Interviewer: The target is the ribonuclease P protein component from Eubacteriales: MKNLVSIKLNKEFKRAYFQGKFKAHPYLVTYLIKNRGTVNRIGITTGKKIGKAHLRNRARRVIRAAYLNCREEIPFQTGYNIVFVAREKTPFIKSTELQKVMKKQLCFLLNQNAGFDQRRNRKDS

The starting nanobody, numbered sequentially along its chain, is: QLQLVESGGGLVQAGGSMRLSCAASRNIDGLLIGWHRQAPGKQRELVAKILDEWTEYADSVKGRFTISRDNTKNTVYLQMNSLKVEDTAVYYCAAANVDTGDEYWGQGTQVTVSS

Here is the predicted structure of the unmutated complex.
């Protein structure tokens, strides 16, 4: 059984914001950026606008549950840092509902890399 | 909700210098802010961007352009030195809220570099 691997350094969250690709939705913003390893690492951020600590913790639990389900449903490419940003509605959404949004976001972001590789395979230096 | 207004553009001789300003209608701390440019008949391209202490530049402007910010004035600057005719374009300020993915764009300011 595979455990979740977390992003540990604040600078890796910032790198995802600064250089990563993203997809936004009222329930969730997802950032994706290639890492140097062979496994996916996830990070979850919650802002003060989410509310008090119990709401921020609920948002994290919902996002984590949705991610575990997404990982079970489809094979992922590996070697990415994935940052999920909770929105104001996130703590109030069922994980099965958030999973649908997250799956669409992840499929979109991962397919972008494949398309970019085809277009830039000889000139990306 | 966020308004960006560029200023400082105009006509300048090749080899000269110019500073663009991007004034924001609210606090810019924590925003990803960048300058883009579009020459006639060409695609818009990123020139420089800044988030906190992190900066990045297009290869064509490295060493000549410097992006900076003044959070007390809610303003981002682009200092352009050693200007070339190829730098002629409309320059746009853009900001992104990393928590929502929302993007905001200014109206643009013309920079014309004459030989």
């Amino acid at each position: 059984m595979k455990n979740l691997v977390s992003i540990k350094l604040n600078k890796e969250f910032k790198r995802a914001y600064f250089q990563g690709k993203f997809k936004a939705h009222p329930y969730l913003v997802t950032y994706l950026i290639k890492n140097r390893g062979t496994v996916n690492r996830i990070g979850i951020t919650t802002g003060k606008k989410i509310g008090k600590a119990h709401l921020r913790n609920r948002a994290r639990r919902v996002i984590r549950a949705a991610y575990l389900n997404c990982r079970e449903e489809i094979p992922f490419q590996t070697g990415y840092n994935i940052v999920f940003v909770a929105r104001e509605k996130t703590p109030f959404i069922k994980s099965t509902e958030l999973q649908k949004v997250m799956k669409k976001q992840l499929c979109f972001l991962l397919n972008q890399n494949a398309g970019f590789d085809q277009r830039r395979n000889r000139k990306d230096s | 909700q966020l308004q960006l207004v560029e200023s400082g553009g105009g006509l300048v001789q090749a080899g000269g210098s110019m500073r663009l300003s991007c004034a924001a209608s609210r606090n810019i701390d924590g925003l990803l802010i960048g300058w883009h440019r579009q020459a006639p008949g060409k695609q818009r391209e990123l020139v420089a961007k800044i988030l906190d202490e992190w900066t990045e530049y297009a290869d064509s402007v490295k060493g000549r352009f410097t992006i900076s910010r003044d959070n007390t004035k809610n303003t981002v600057y682009l200092q352009m030195n050693s200007l070339k005719v190829e730098d002629t374009a409309v320059y746009y300020c853009a900001a992104a809220n990393v928590d929502t993915g929302d993007e905001y764009w200014g109206q643009g300011t013309q920079v014309t570099v004459s030989s």

Designer: None of these binders has been made or assayed, so every structure and binding effect is a prediction.

Interviewer: What does T100A do in the binder's CDR3?

Designer: It is predicted to impair binding. Thr100 rests against the target's Arg87, whereas alanine only grazes the target's Val29, and the binder shifts. Losing the Arg87 contact probably accounts for this. The starting design stays as the reference.

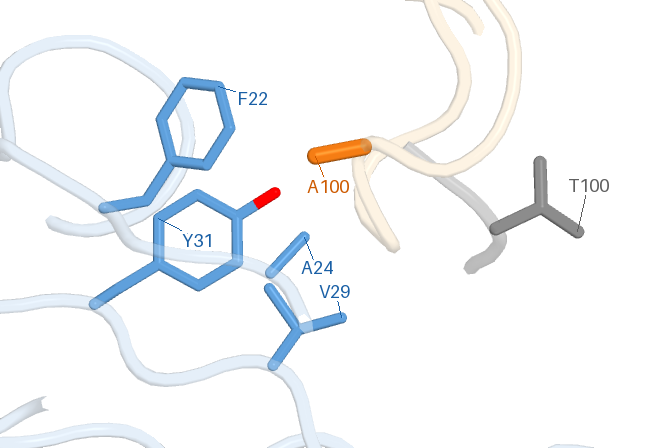
T100A near target Phe22, Ala24, Val29 and Tyr31, with the old side chain gray, the new one orange and target residues blue. Each close-up shows one of several predicted models, with close polar atoms joined by dashes; a bond that most other predictions lack is treated as absent in the text.

Interviewer: And G101S, next door?

Designer: Predicted binding is greatly reduced. Gly101 lightly brushes the target's Phe22 and Ala24, and with serine the binder has no reliable placement. There may be no room for a side chain, or the loop may need glycine's unusual backbone angles.

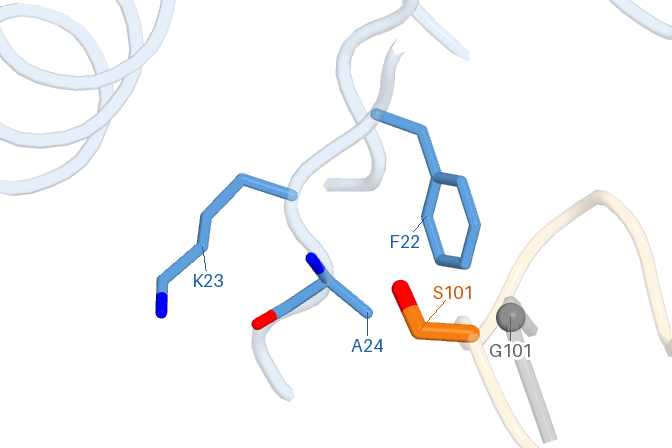
G101S beside target Phe22, Lys23 and Ala24.

Interviewer: What about K49R and E56Q in CDR2, with V98L in CDR3?

Designer: The modelled interface deteriorates severely. In the reference, Lys49 and Glu56 lie against the target's Phe18, and Lys49 also hydrogen-bonds to its backbone. The binder's Val98 contacts target Tyr17 and makes a backbone hydrogen bond to target Tyr31. These mutations look conservative, yet together they leave no convincing complex.

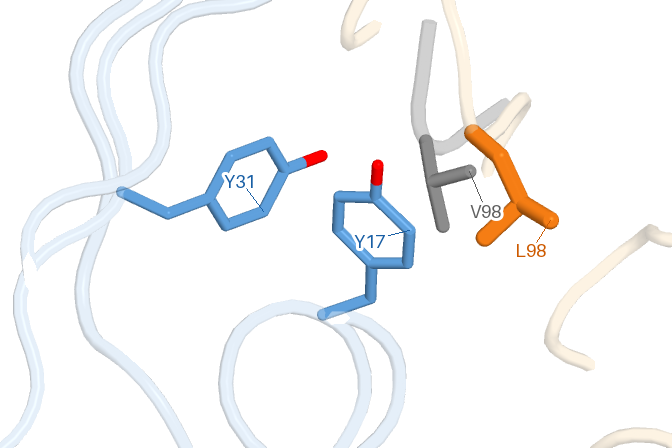
V98L with target Tyr17 and Tyr31.

Interviewer: How does L32W in CDR1 fare with K49I and I50W in CDR2?

Designer: That mutant is predicted to be very harmful to binding. The binder's Leu32 and Lys49 press on target Phe18, which Ile50 only skims. Two tryptophans may crowd this area, and isoleucine cannot supply lysine's side-chain hydrogen bond, but no dependable structure emerges to show which matters.

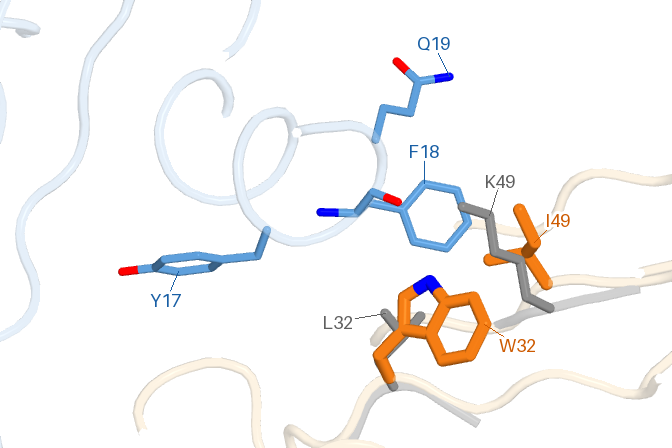
K49I and L32W around target Tyr17, Phe18 and Gln19.

Interviewer: And L32G, T55K and T100P, one in each CDR?

Designer: Predicted binding falls sharply, and the binder's position becomes uncertain. Glycine removes a side chain that meets target Phe18, while proline may distort the loop beside target Arg87. The binder's Thr55 has only marginal contact with Phe18, though any of the three could contribute.

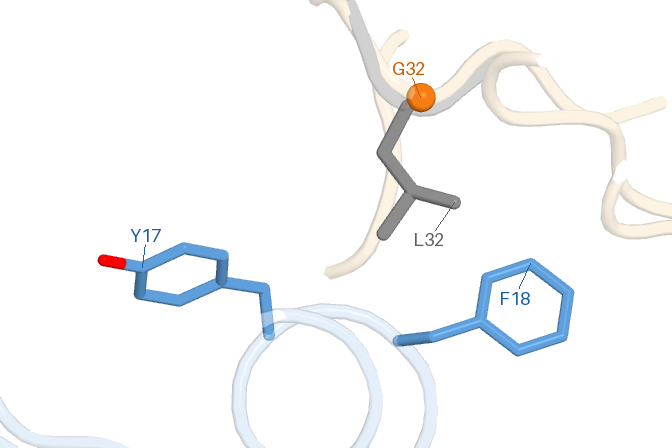
L32G next to target Tyr17 and Phe18.

Interviewer: What happens with L51T alone, in CDR2?

Designer: It is predicted to impair binding severely. Leu51 sits against the target's Phe18, and the mutant finds no clear way to dock. Threonine is shorter, more polar and branched near the backbone, so it probably covers the aromatic ring poorly.

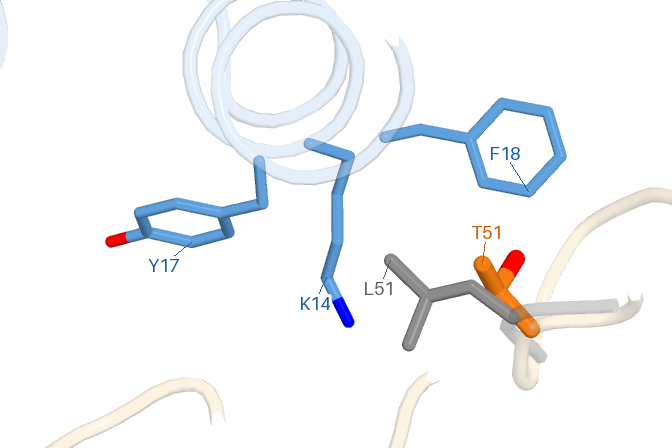
L51T with target Lys14, Tyr17 and Phe18.

Interviewer: How about L32I and I33M in CDR1, plus D99L in CDR3?

Designer: Predicted binding is improved, and this mutant becomes the reference. Binder position 32 still meets target Phe18, position 33 has no steady contact either way, and position 99 still meets target Val85. Leucine plausibly suits that nonpolar valine better than a charged aspartate does, but the gain belongs to the three mutations together.

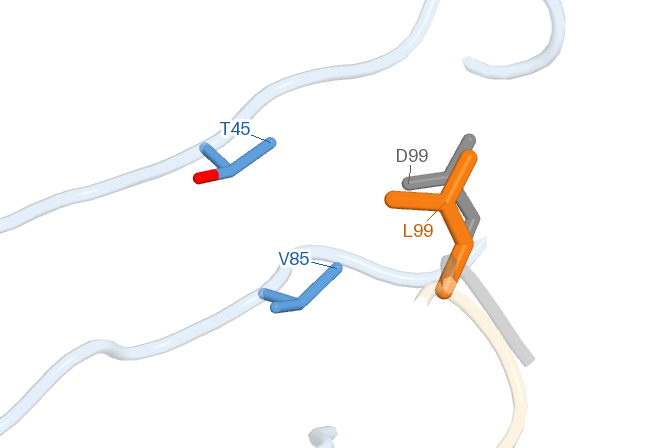
D99L beside target Thr45 and Val85.

Interviewer: From there, what do I32L, W54I and V98F do?

Designer: Together they are predicted to be very harmful. The reference's Trp54, in CDR2, spreads across target Lys11, Lys14, Arg15 and Phe18. Isoleucine offers much less surface, and phenylalanine at binder position 98 may crowd target Tyr17. Position 32 simply returns to its starting residue. The mutant's contacts are too uncertain to read.

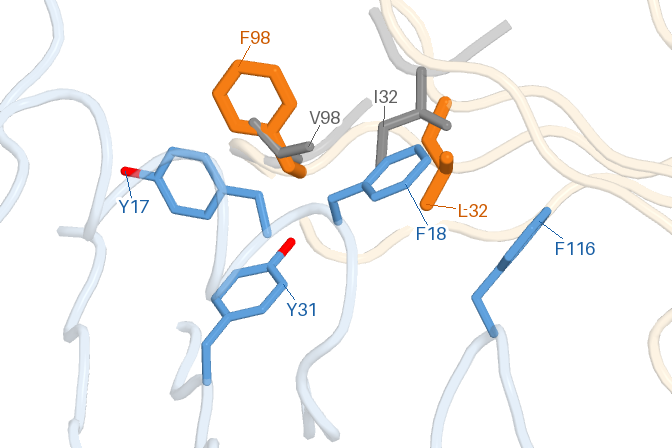
V98F and I32L with target Tyr17, Phe18, Tyr31 and Phe116.

Interviewer: And I32F by itself?

Designer: The modelled interface deteriorates badly, leaving no trustworthy arrangement. Both leucine and isoleucine fit against target Phe18 from this position. Phenylalanine is also hydrophobic, so the likely trouble is the size and shape of its rigid ring.

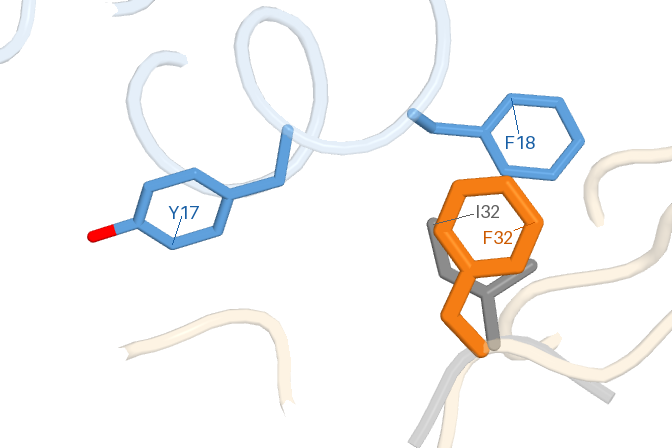
I32F near target Tyr17 and Phe18.

Interviewer: What does W54Q do?

Designer: It is predicted to impair binding greatly, and the binder no longer settles in a definite place. Tryptophan's broad ring can lie against both target Phe18 and the carbon chains of the nearby lysines and arginine. A narrow, polar glutamine probably cannot replace that surface.

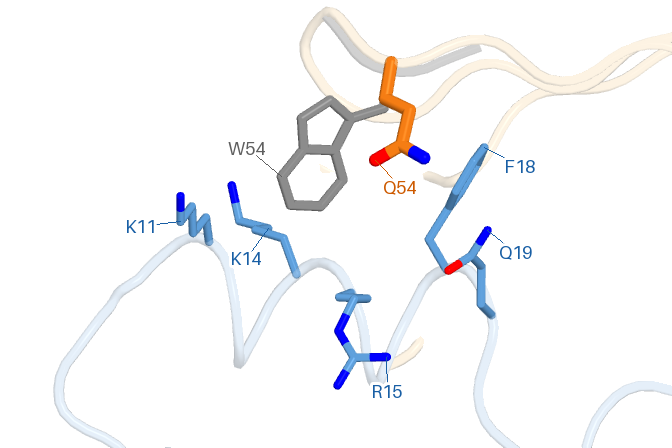
W54Q among target Lys11, Lys14, Arg15, Phe18 and Gln19.

Interviewer: What if I32W, K49I and W54D come together?

Designer: Predicted binding is far weaker, with no credible docking. All three original residues touch target Phe18, and in this reference Lys49 hydrogen-bonds to target Gln118 as well as the Phe18 backbone. Aspartate might seem suited to the positive target residues nearby, but any attraction apparently fails to offset the combined changes.

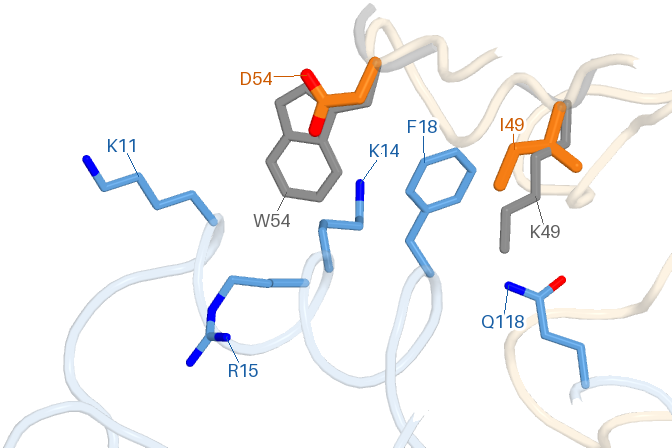
W54D and K49I with target Lys11, Lys14, Arg15, Phe18 and Gln118.

Interviewer: How does N97D fare in CDR3?

Designer: It is predicted to be helpful and joins the reference. Asparagine and aspartate both make only glancing contact with target Tyr31, so the contacts do not explain the gain. A negative charge may suit this lysine- and arginine-rich target, but that is conjecture.

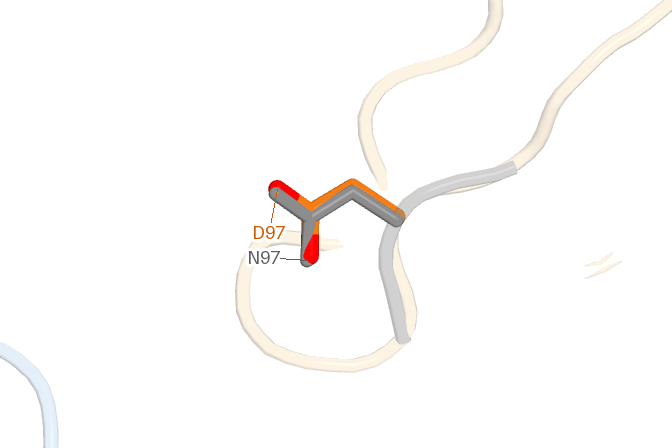
N97D, with no target residue close enough to be drawn.

Interviewer: And K49Y?

Designer: Predicted binding is reduced by a large margin. The binder's Lys49 lies along target Phe18 and hydrogen-bonds to its backbone, while the tyrosine mutant cannot be placed with confidence. A stiff ring probably cannot reproduce what lysine does with a flexible chain and a terminal amino group.

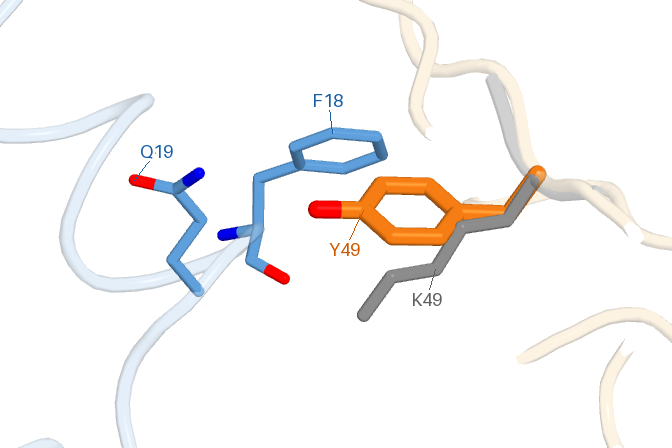
K49Y beside target Phe18 and Gln19.

Interviewer: What about K49R, W54R and D97G?

Designer: The combination is predicted to be highly harmful, and yields no reliable complex. It alters the binder's Lys49 at target Phe18, removes the tryptophan covering target Lys11, Arg15 and Phe18, and gives up Asp97. Added positive charge near a positive helix may contribute, though the effects cannot be separated.

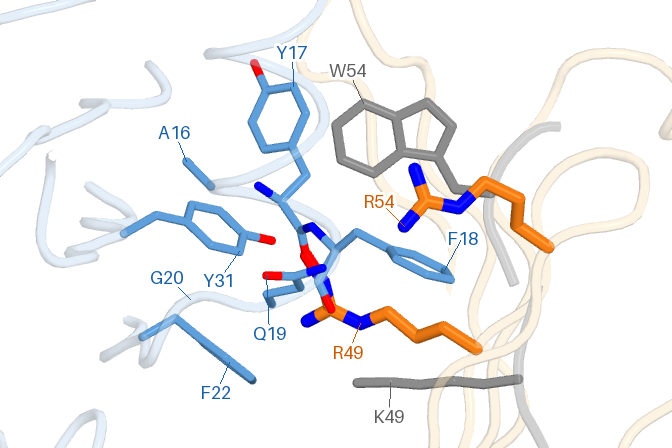
W54R and K49R with target residues including Tyr17, Phe18, Gln19 and Phe22.

Interviewer: What does L99T do?

Designer: Predicted binding is essentially unchanged, and the reference keeps Leu99. Threonine contacts target Val85 just as leucine does, perhaps through its methyl group. This suggests that the position does not require a large hydrophobic side chain.

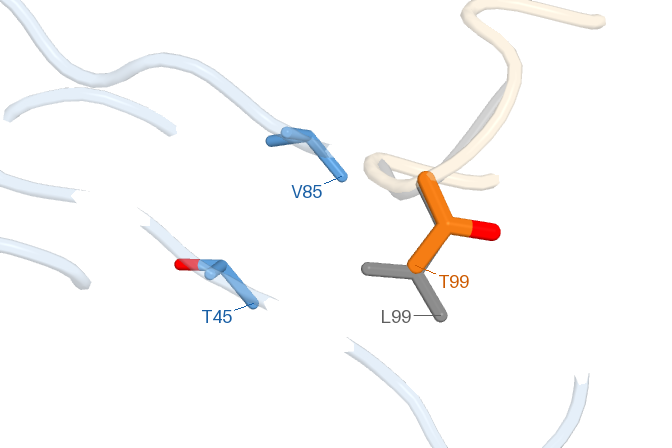
L99T next to target Thr45 and Val85.

Interviewer: How about W54N?

Designer: The modelled interface deteriorates greatly. Where tryptophan reaches target Lys11, Arg15 and Phe18, asparagine retains only Phe18, and the binder moves. Touching that ring is apparently not enough without wider coverage of the helix.

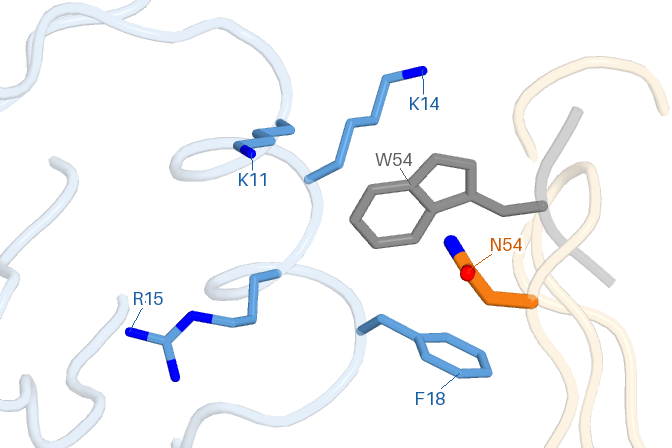
W54N with target Lys11, Lys14, Arg15 and Phe18.

Interviewer: And W54S?

Designer: This too is predicted to impair binding severely, with no well-defined placement. Serine is probably much too small to span the target helix from Lys11 to Phe18. Like glutamine and asparagine, it lacks tryptophan's large, flat surface.

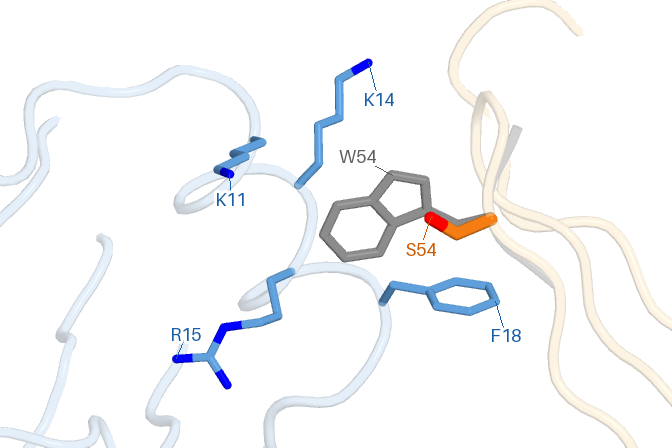
W54S near target Lys11, Lys14, Arg15 and Phe18.

Interviewer: What happens with L51M?

Designer: The modelled interface improves, and Met51 is carried into the reference. Leucine contacts target Phe18, while methionine reaches Lys14 and Tyr17 as well. Its longer, unbranched, nonpolar chain seems to follow the helix surface better, which also fits the poor result with the short threonine.

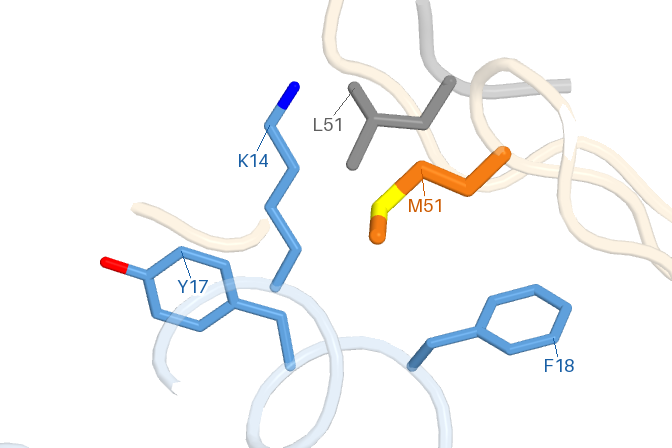
L51M beside target Lys14, Tyr17 and Phe18.

Interviewer: And M51D, W54I and L99I together?

Designer: Predicted binding drops steeply, and the binder has no assured position, so the reference stands. Aspartate puts a charge where Met51 meets target Tyr17 and Phe18, and isoleucine replaces the ring covering target Lys14 and Phe18. L99I, by target Val85, looks milder, but its effect is not isolated.

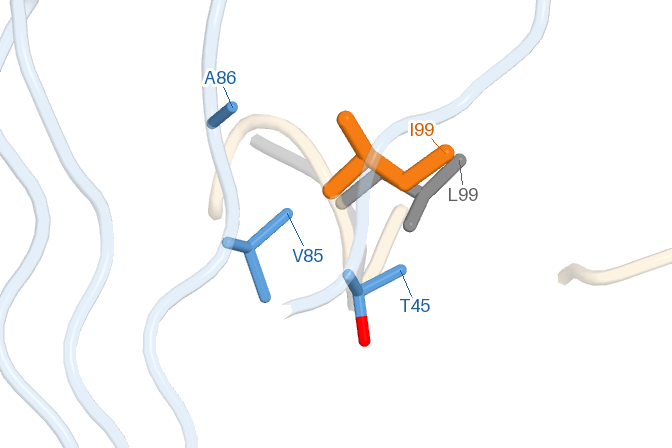
L99I with target Thr45, Val85 and Ala86.

Interviewer: Which design ranks best overall?

Designer: The one carrying L32I, I33M, L51M, N97D and D99L. Its predicted binding is far better than the starting design's, and its interface is modelled with confidence. Its sequence is: QLQLVESGGGLVQAGGSMRLSCAASRNIDGLIMGWHRQAPGKQRELVAKIMDEWTEYADSVKGRFTISRDNTKNTVYLQMNSLKVEDTAVYYCAAADVLTGDEYWGQGTQVTVSS

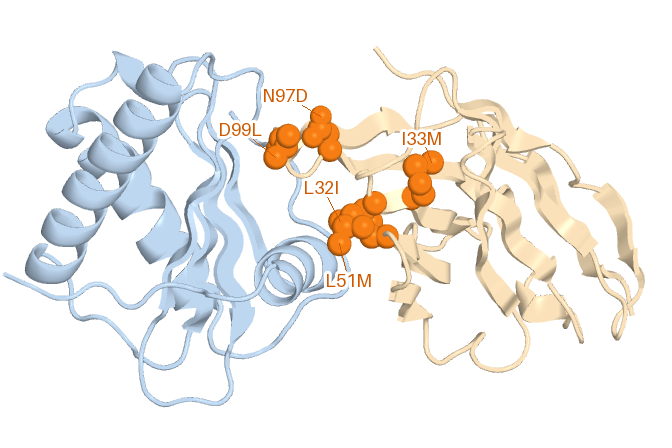
The whole final complex, with the target pale blue, the binder pale orange and side chains that differ from the start as orange spheres.

Interviewer: What does this target want from a binder?

Designer: The predictions favor a close fit around the target's Phe18, supplied by the binder's Ile32, Lys49, Met51, Trp54 and Glu56. They favor a medium aliphatic side chain at 32, lysine at 49 for its hydrogen bond to the target backbone, a long, flexible nonpolar chain at 51, and tryptophan's broad ring at 54.

In CDR3, Val98 meets target Tyr17 and Tyr31, and Thr100 rests on target Arg87. Leucine or threonine serves at binder position 99 against target Val85, while aspartate is favored over asparagine at 97 and glycine over serine at 101. The binder's Asp52 and Asp102 form salt bridges with target Lys14 and Lys123, respectively, although no mutant tests their value.

The predictions argue against aromatic rings at binder positions 32 and 49, smaller polar residues at 51 and 54, and trimming Thr100 to alanine.